The target is a glutaredoxin domain-containing protein from a viral metagenome.

Target sequence: MEETFVKPEEKAYTIYSKSGCPNCIKVKNFLQEKKQSFRVIDCDDYLIEDKELFLNIIQQLANKSVKTFPMVFHNGKFVGGFEDTINHFDVLNAFSDTDF

Starting nanobody: QVQLVESGGGSVQAGGSLRLSCVASGDTSSINGVGWFRQAPGKEREGVAALTIGTGKTYYADSVKGRFTVSLDNAKNTVYLQMNSLKPEDTALYYCAAANLVYDSSGNPDLTSYWGQGTQVTVSA

Folding the sequences together gives this model.
Amino acid sequence: MEETFVKPEEKAYTIYSKSGCPNCIKVKNFLQEKKQSFRVIDCDDYLIEDKELFLNIIQQLANKSVKTFPMVFHNGKFVGGFEDTINHFDVLNAFSDTDF
Amino acid sequence: QVQLVESGGGSVQAGGSLRLSCVASGDTSSINGVGWFRQAPGKEREGVAALTIGTGKTYYADSVKGRFTVSLDNAKNTVYLQMNSLKPEDTALYYCAAANLVYDSSGNPDLTSYWGQGTQVTVSA
């Protein structure tokens, strides 16, 4: 799995998604409506192969405990689930027009 | 870890004023932006006002320019939103947000944000 694991995009959102996940659908729709670049990684095969190894890889990438889908990254950094992604986009969008 | 607590919401008649407060606690040393967002029933959340801590520059949504003022009291770790000439369309749940937004050498944003629970503002005709 580690050699075949698809890592987060460096310059976009990345959504780790599974079947039967309503919030995975919601976050895809949200980012599409906001015209953001994103990639969807279908994790069904990872979960069938070795769920605990998959979660360990995600937790290493996120540098925190993560157990629920969706698992969203932006520019390689962990954002969170659906609500966290709304929060992340709203702040980034609001402050992108200000001089920092 | 940063925690934000809003207060000052309530009900007023159109033309009235309210001042919202947002007290930040925890490790605020890396926070370089603060702002206010609002969400009316059935609508998407929108940015209302923002302030960059280093420069003091402010941003306002067009719908609130000239009526709302964002300010920061560093000594109290408190950001304010003064809302004047309130209209029924200002009715919403108002959220405080704080941000650490930095850009890497390639120009990519690296954002950490913190949010309060919201305080309700209701403006009756």

The site centres on the target's last helix, including N87, H88, D90, V91 and L92, and the following tail, with F95, D97, D99 and F100. Numbering is sequential along each chain, not an antibody scheme, and residues belong to the binder unless assigned to the target. All structures and binding outcomes here are predictions, with no measurements behind them. Each mutant is compared with its parent, the best design so far.

## Mutant 1: A97→W

A97 in CDR3 only grazes target V91. If A97→W is introduced, the predicted verdict for binding is impairment. No reliable pose emerges, perhaps because tryptophan needs more room than this spot offers.

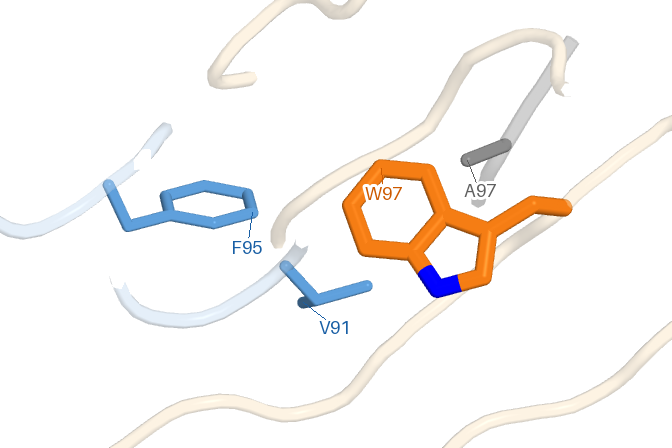
A97→W near target V91 and F95, with the old side chain gray, the new one orange and target residues blue. These views use one predicted model apiece and draw its polar contacts as dashes; the text goes by what most predictions agree on, which may be fewer bonds.

## Mutant 2: V34→I, K57→N, S113→T

V34 in CDR1 brushes target F95, K57 in CDR2 forms a salt bridge with target D99, and S113 in CDR3 rests on target V91. If we introduce all three substitutions, we see much looser predicted binding. The complex cannot be placed with confidence. Neutral asparagine cannot keep the salt bridge, but its share of the loss is unknown.

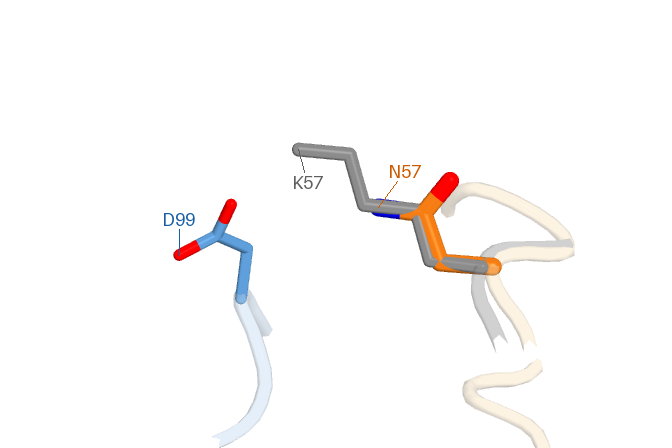
K57→N, overlaid on the parent's pose, near target D99.

## Mutant 3: S113→Y

Here only the serine against target V91 changes. What S113→Y produces is far weaker computed binding. There is no dependable pose to inspect, though a ring may be too bulky this close to the helix.

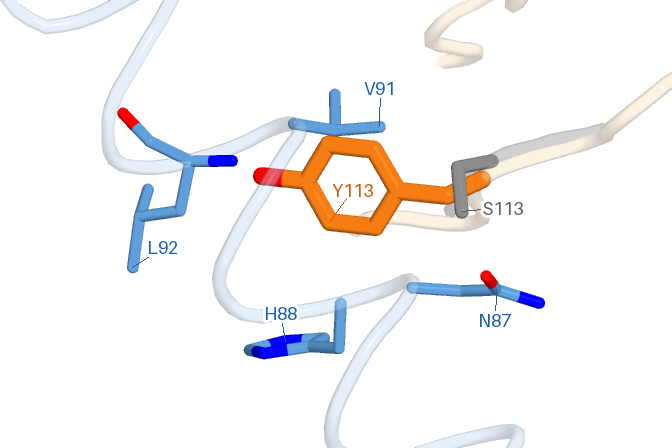
S113→Y, overlaid on the parent's pose, with target N87, H88, V91 and L92.

## Mutant 4: A99→F

A99 in CDR3 lies against target F95. The modelled interaction of the A99→F mutant gains strength, and it becomes the parent. F99 reaches target V91, F95 and F100, and framework F37 picks up target F95, although N32 and S113 lose their packing. The ring probably fills hydrophobic space between helix and tail that a methyl group leaves empty.

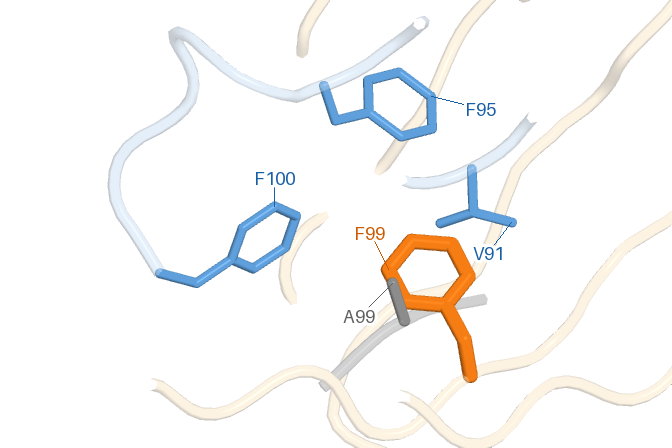
A99→F with target V91, F95 and F100.

## Mutant 5: T112→D

T112 in CDR3 has no lasting contact with the target. With T112→D, the predicted verdict is severe impairment. No trustworthy pose results, and the contacts do not explain the loss.

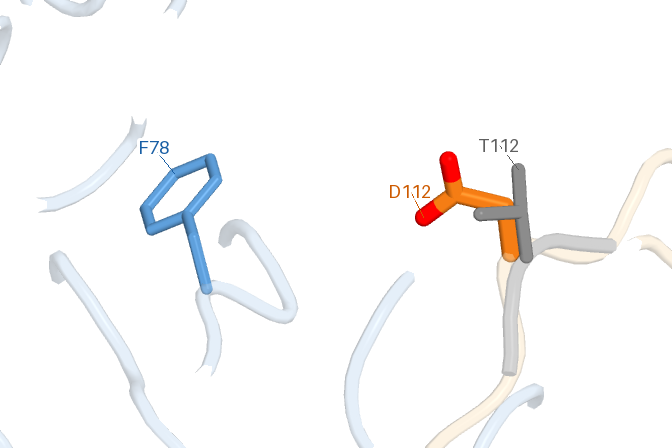
T112→D, overlaid on the parent's pose, near target F78.

## Mutant 6: P109→W

P109 in CDR3 sits on target L92. If we introduce P109→W, we see looser modelled binding. Tryptophan keeps that contact and adds target S96, but L101 loses target L92. The larger residue may displace its neighbour, or the loop may miss proline's rigidity.

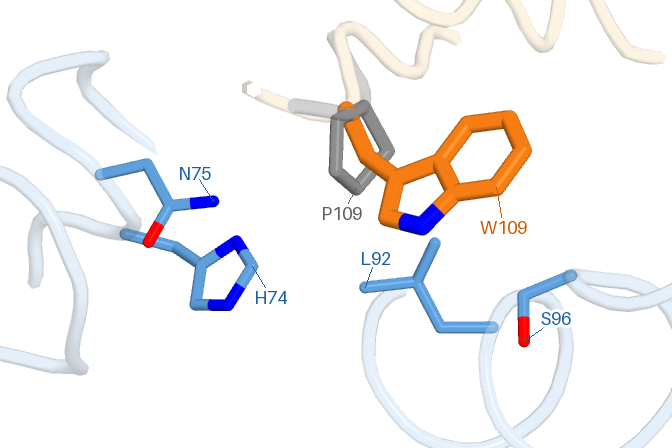
P109→W with target H74, N75, L92 and S96.

## Mutant 7: K57→G, Y59→R, P109→F

K57 pairs with target D99, whose backbone hydrogen-bonds to Y59 in CDR2. Y59 also touches target T98, and P109 meets target L92. What these substitutions produce is weaker predicted binding.

R59 forms a salt bridge with target D97 and a hydrogen bond to target T98, while F109 touches target H74 and L92. However, G57 has no steady partner, L101 leaves target L92, and D110 loses its salt bridge to target K77. The new contacts apparently do not repay these losses.

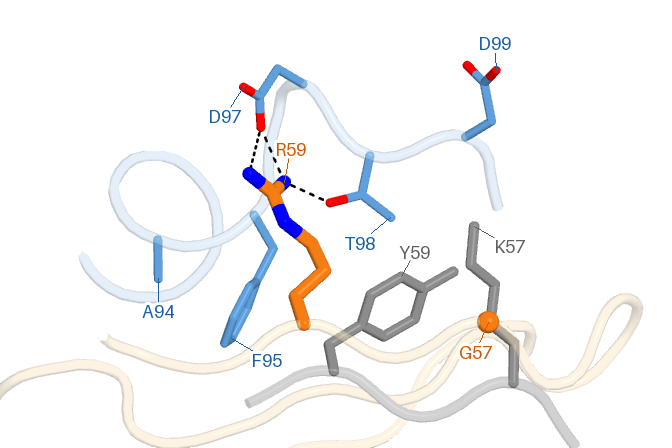
Y59→R and K57→G with target A94, F95, D97, T98 and D99.

## Mutant 8: G33→Y, D110→Y, T112→D

G33 in CDR1 and T112 lack steady target contacts, while D110 in CDR3 pairs with target K77. This mutant's computed interaction gains strength over the parent, and all three substitutions carry forward.

Y33 packs against target F100, Y110 has no stable partner, and D112 skims target K64. Y59 gains target D97 and F100, while F37 loses target D90 and F95, and T52 loses target F100. Aromatic packing on the tail is a plausible cause, but no substitution is isolated. T112→D is unfavorable alone, so its cost is either outweighed or dependent on context.

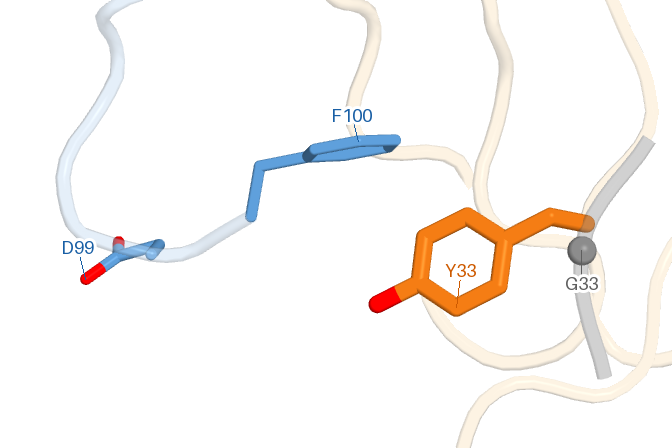
G33→Y with target D99 and F100.

## Mutant 9: L101→I

L101 in CDR3 packs against target L92. If L101→I is introduced, the predicted verdict is a large impairment. No convincing pose remains. Isoleucine is also hydrophobic but branches nearer the backbone, suggesting that shape matters here.

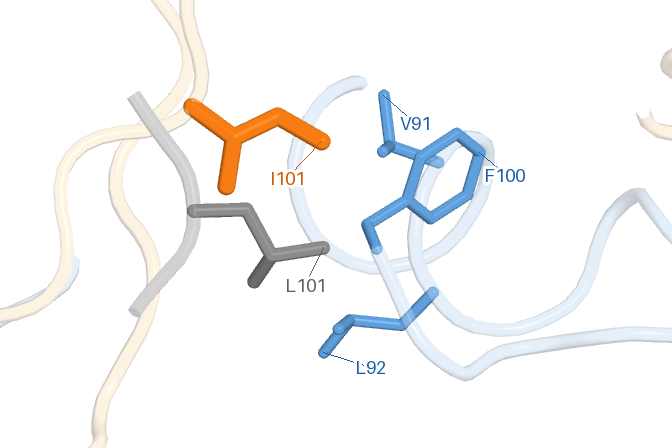
L101→I with target V91, L92 and F100.

## Mutant 10: T52→K

T52 in CDR2 now has no steady target contact. If we introduce T52→K, we see tighter predicted binding, and this mutant becomes the parent. Lysine finds no lasting partner either, so contacts do not explain the gain. Longer-range attraction to the acidic tail is one possibility.

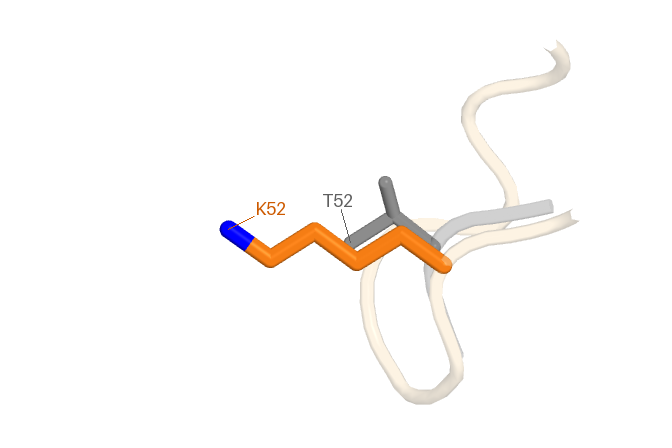
T52→K, with no target residue close enough to draw.

## Mutant 11: A50→F

A50 in CDR2 rests on target F95. What A50→F produces is much weaker modelled binding. F50 touches target F95 and F100, and F37 and L111 gain packing. Yet Y59 loses target D97, L101 loses target L92, and the parent's salt bridge from D104 to target K77 breaks. The ring may force the surrounding interface out of its fit.

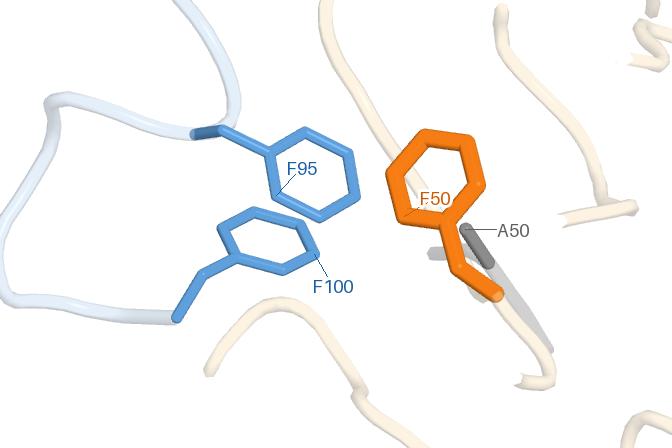
A50→F with target F95 and F100.

## Mutant 12: Y59→W, F99→I, Y103→N

Y59 spans target F95, D97, D99 and F100. F99 meets target V91 and F100, and Y103 in CDR3 brushes target L92 and F100. The predicted interaction loses considerable strength against the parent.

In a shifted pose, W59 retains only target F100, I99 touches target V91 and F95, and N103 has no steady contact. The K57 and D104 salt bridges disappear. Reduced coverage by residue 59 may contribute, though the effects cannot be separated.

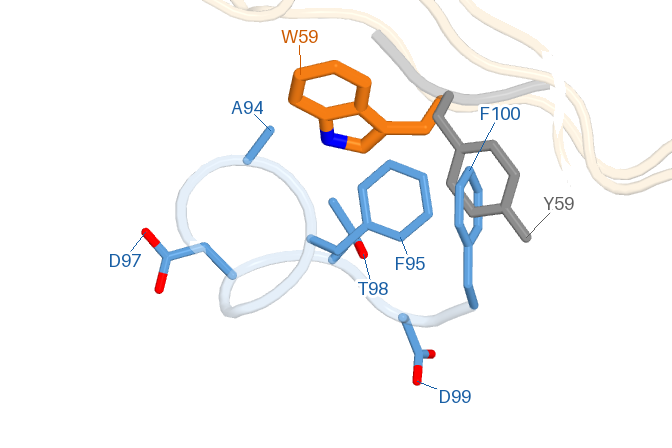
Y59→W with target F95, D97, D99, F100 and their neighbours.

## Mutant 13: Y33→I

Y33 lies against target F100. With Y33→I, the computed verdict is impairment. Isoleucine still reaches target F100, now joined by A50 and K52, but the pose moves and F99 loses that residue. Y59 also loses target D97, and L101 target L92. A flat ring may hold the tail in a better position than a branched side chain does.

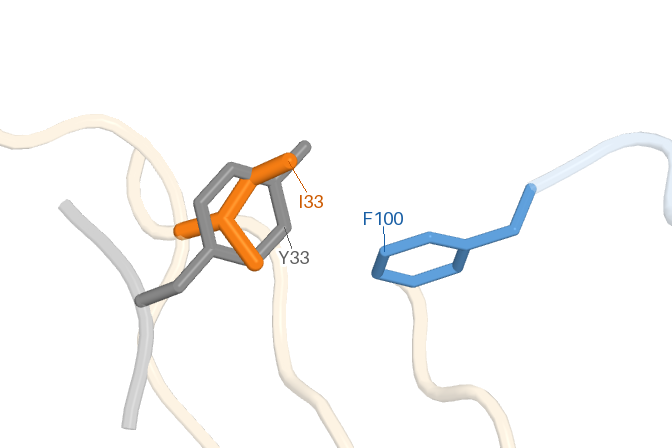
Y33→I with target F100.

## Mutant 14: A50→N, F99→Y, L111→Q

A50 contacts target F95, F99 contacts target V91 and F100, and L111 in CDR3 sits on target H88 and V91. If we introduce these substitutions, we see far looser predicted binding. N50 and Q111 keep the same partners, but Y99 loses target F100, and the L101 packing and D104 salt bridge go. Burying polar groups against a largely hydrophobic surface is probably costly.

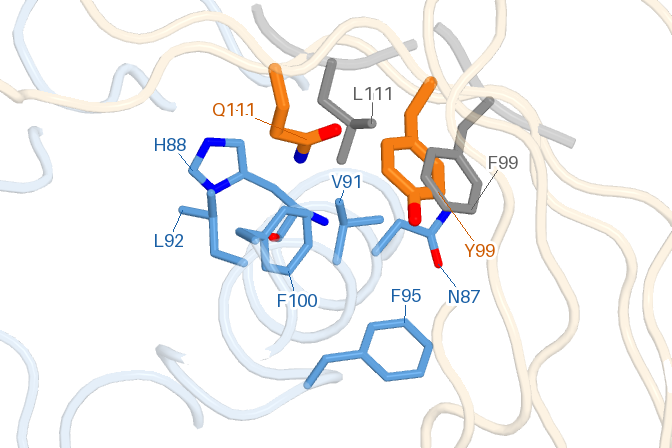
L111→Q and F99→Y with target N87, H88, V91, L92, F95 and F100.

## Mutant 15: Y33→Q, F99→Y, Y103→L

Y33 and F99 both press on target F100, which Y103 only grazes. What this combination produces is weaker computed binding. Q33, Y99 and Y59 no longer pack against target F100, although L103 and P109 do. These replacement contacts seem a poor exchange for the aromatic cluster.

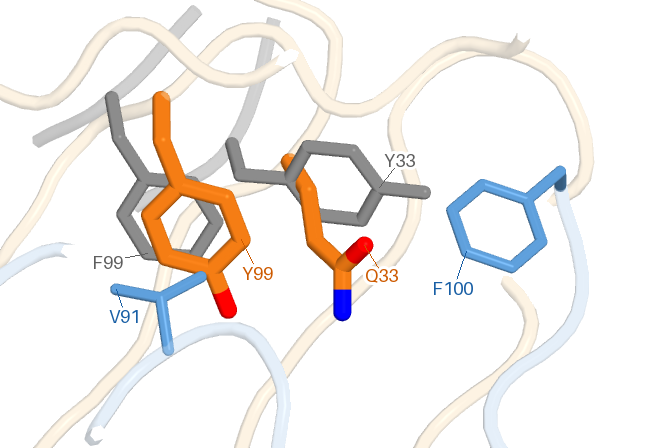
F99→Y and Y33→Q with target V91 and F100.

## Mutant 16: Y33→G, L111→F, S113→D

Y33 touches target F100, L111 covers target H88 and V91, and S113 skims target N87. The modelled interaction loses strength against the parent. The pose shifts, F111 adds target L92, and D113 only brushes the helix. G33 lacks a steady contact, and the L101 packing and D104 salt bridge are lost. Removing the Y33 ring may contribute, as mutant 13 suggests.

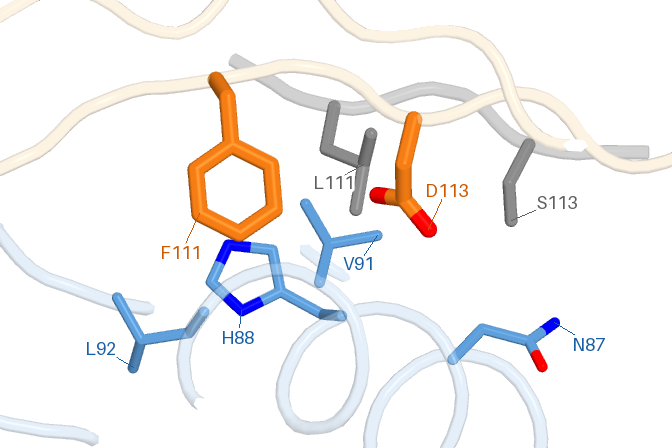
L111→F and S113→D with target N87, H88, V91 and L92.

## Mutant 17: K57→Y, F99→G, Y103→R

K57 pairs with target D99, F99 packs against target V91 and F100, and Y103 lightly touches target L92 and F100. If all three substitutions are introduced, the predicted verdict is severe impairment. No reliable pose is found, plausibly because a charge pair and a central ring vanish together.

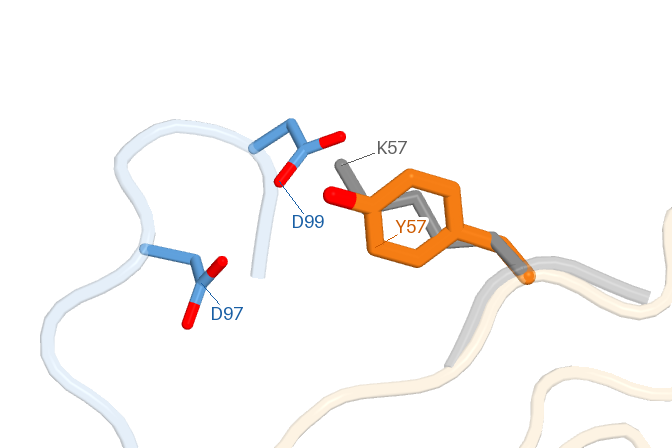
K57→Y, overlaid on the parent's pose, with target D97 and D99.

## Final design

Mutant 10 is the best overall, with far better predicted binding than the start and a confidently modelled interface. It carries G33→Y, T52→K, A99→F, D110→Y and T112→D.

Final sequence: QVQLVESGGGSVQAGGSLRLSCVASGDTSSINYVGWFRQAPGKEREGVAALKIGTGKTYYADSVKGRFTVSLDNAKNTVYLQMNSLKPEDTALYYCAAFNLVYDSSGNPYLDSYWGQGTQVTVSA

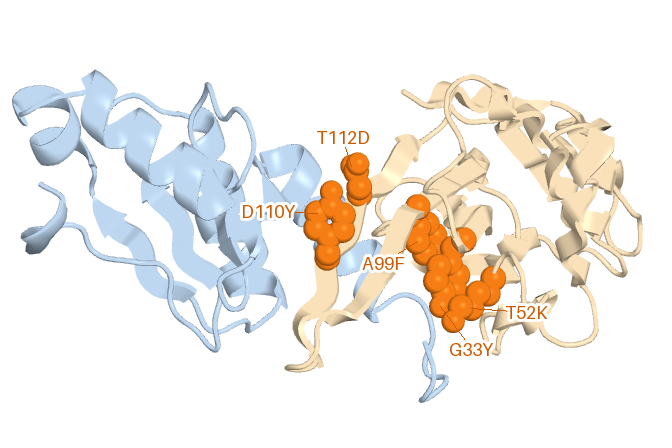
The final complex, with the target pale blue, the binder pale orange and side chains that differ from the start as orange spheres.

The predictions favor aromatic side chains around target F100: tyrosines at 33 and 59, and phenylalanine at 99, which also reaches target V91. Along the helix, they favor L101 and P109 against target L92, and L111 against target H88 and V91. Framework F37 and W115 add packing, though neither is varied here.

Charge pairs surround this core, linking K57 to target D99, D104 to target K77, R45 to target D90 and E44 to target K34. Lysine is also favored at 52, despite having no steady contact.

The predictions disfavor large rings at 50, 97, 109 and 113, isoleucine at 33 or 101 and, on the evidence of combined substitutions only, more polar residues in the core. Above all, they favor added packing that preserves the surrounding fit, particularly that of L101 against target L92.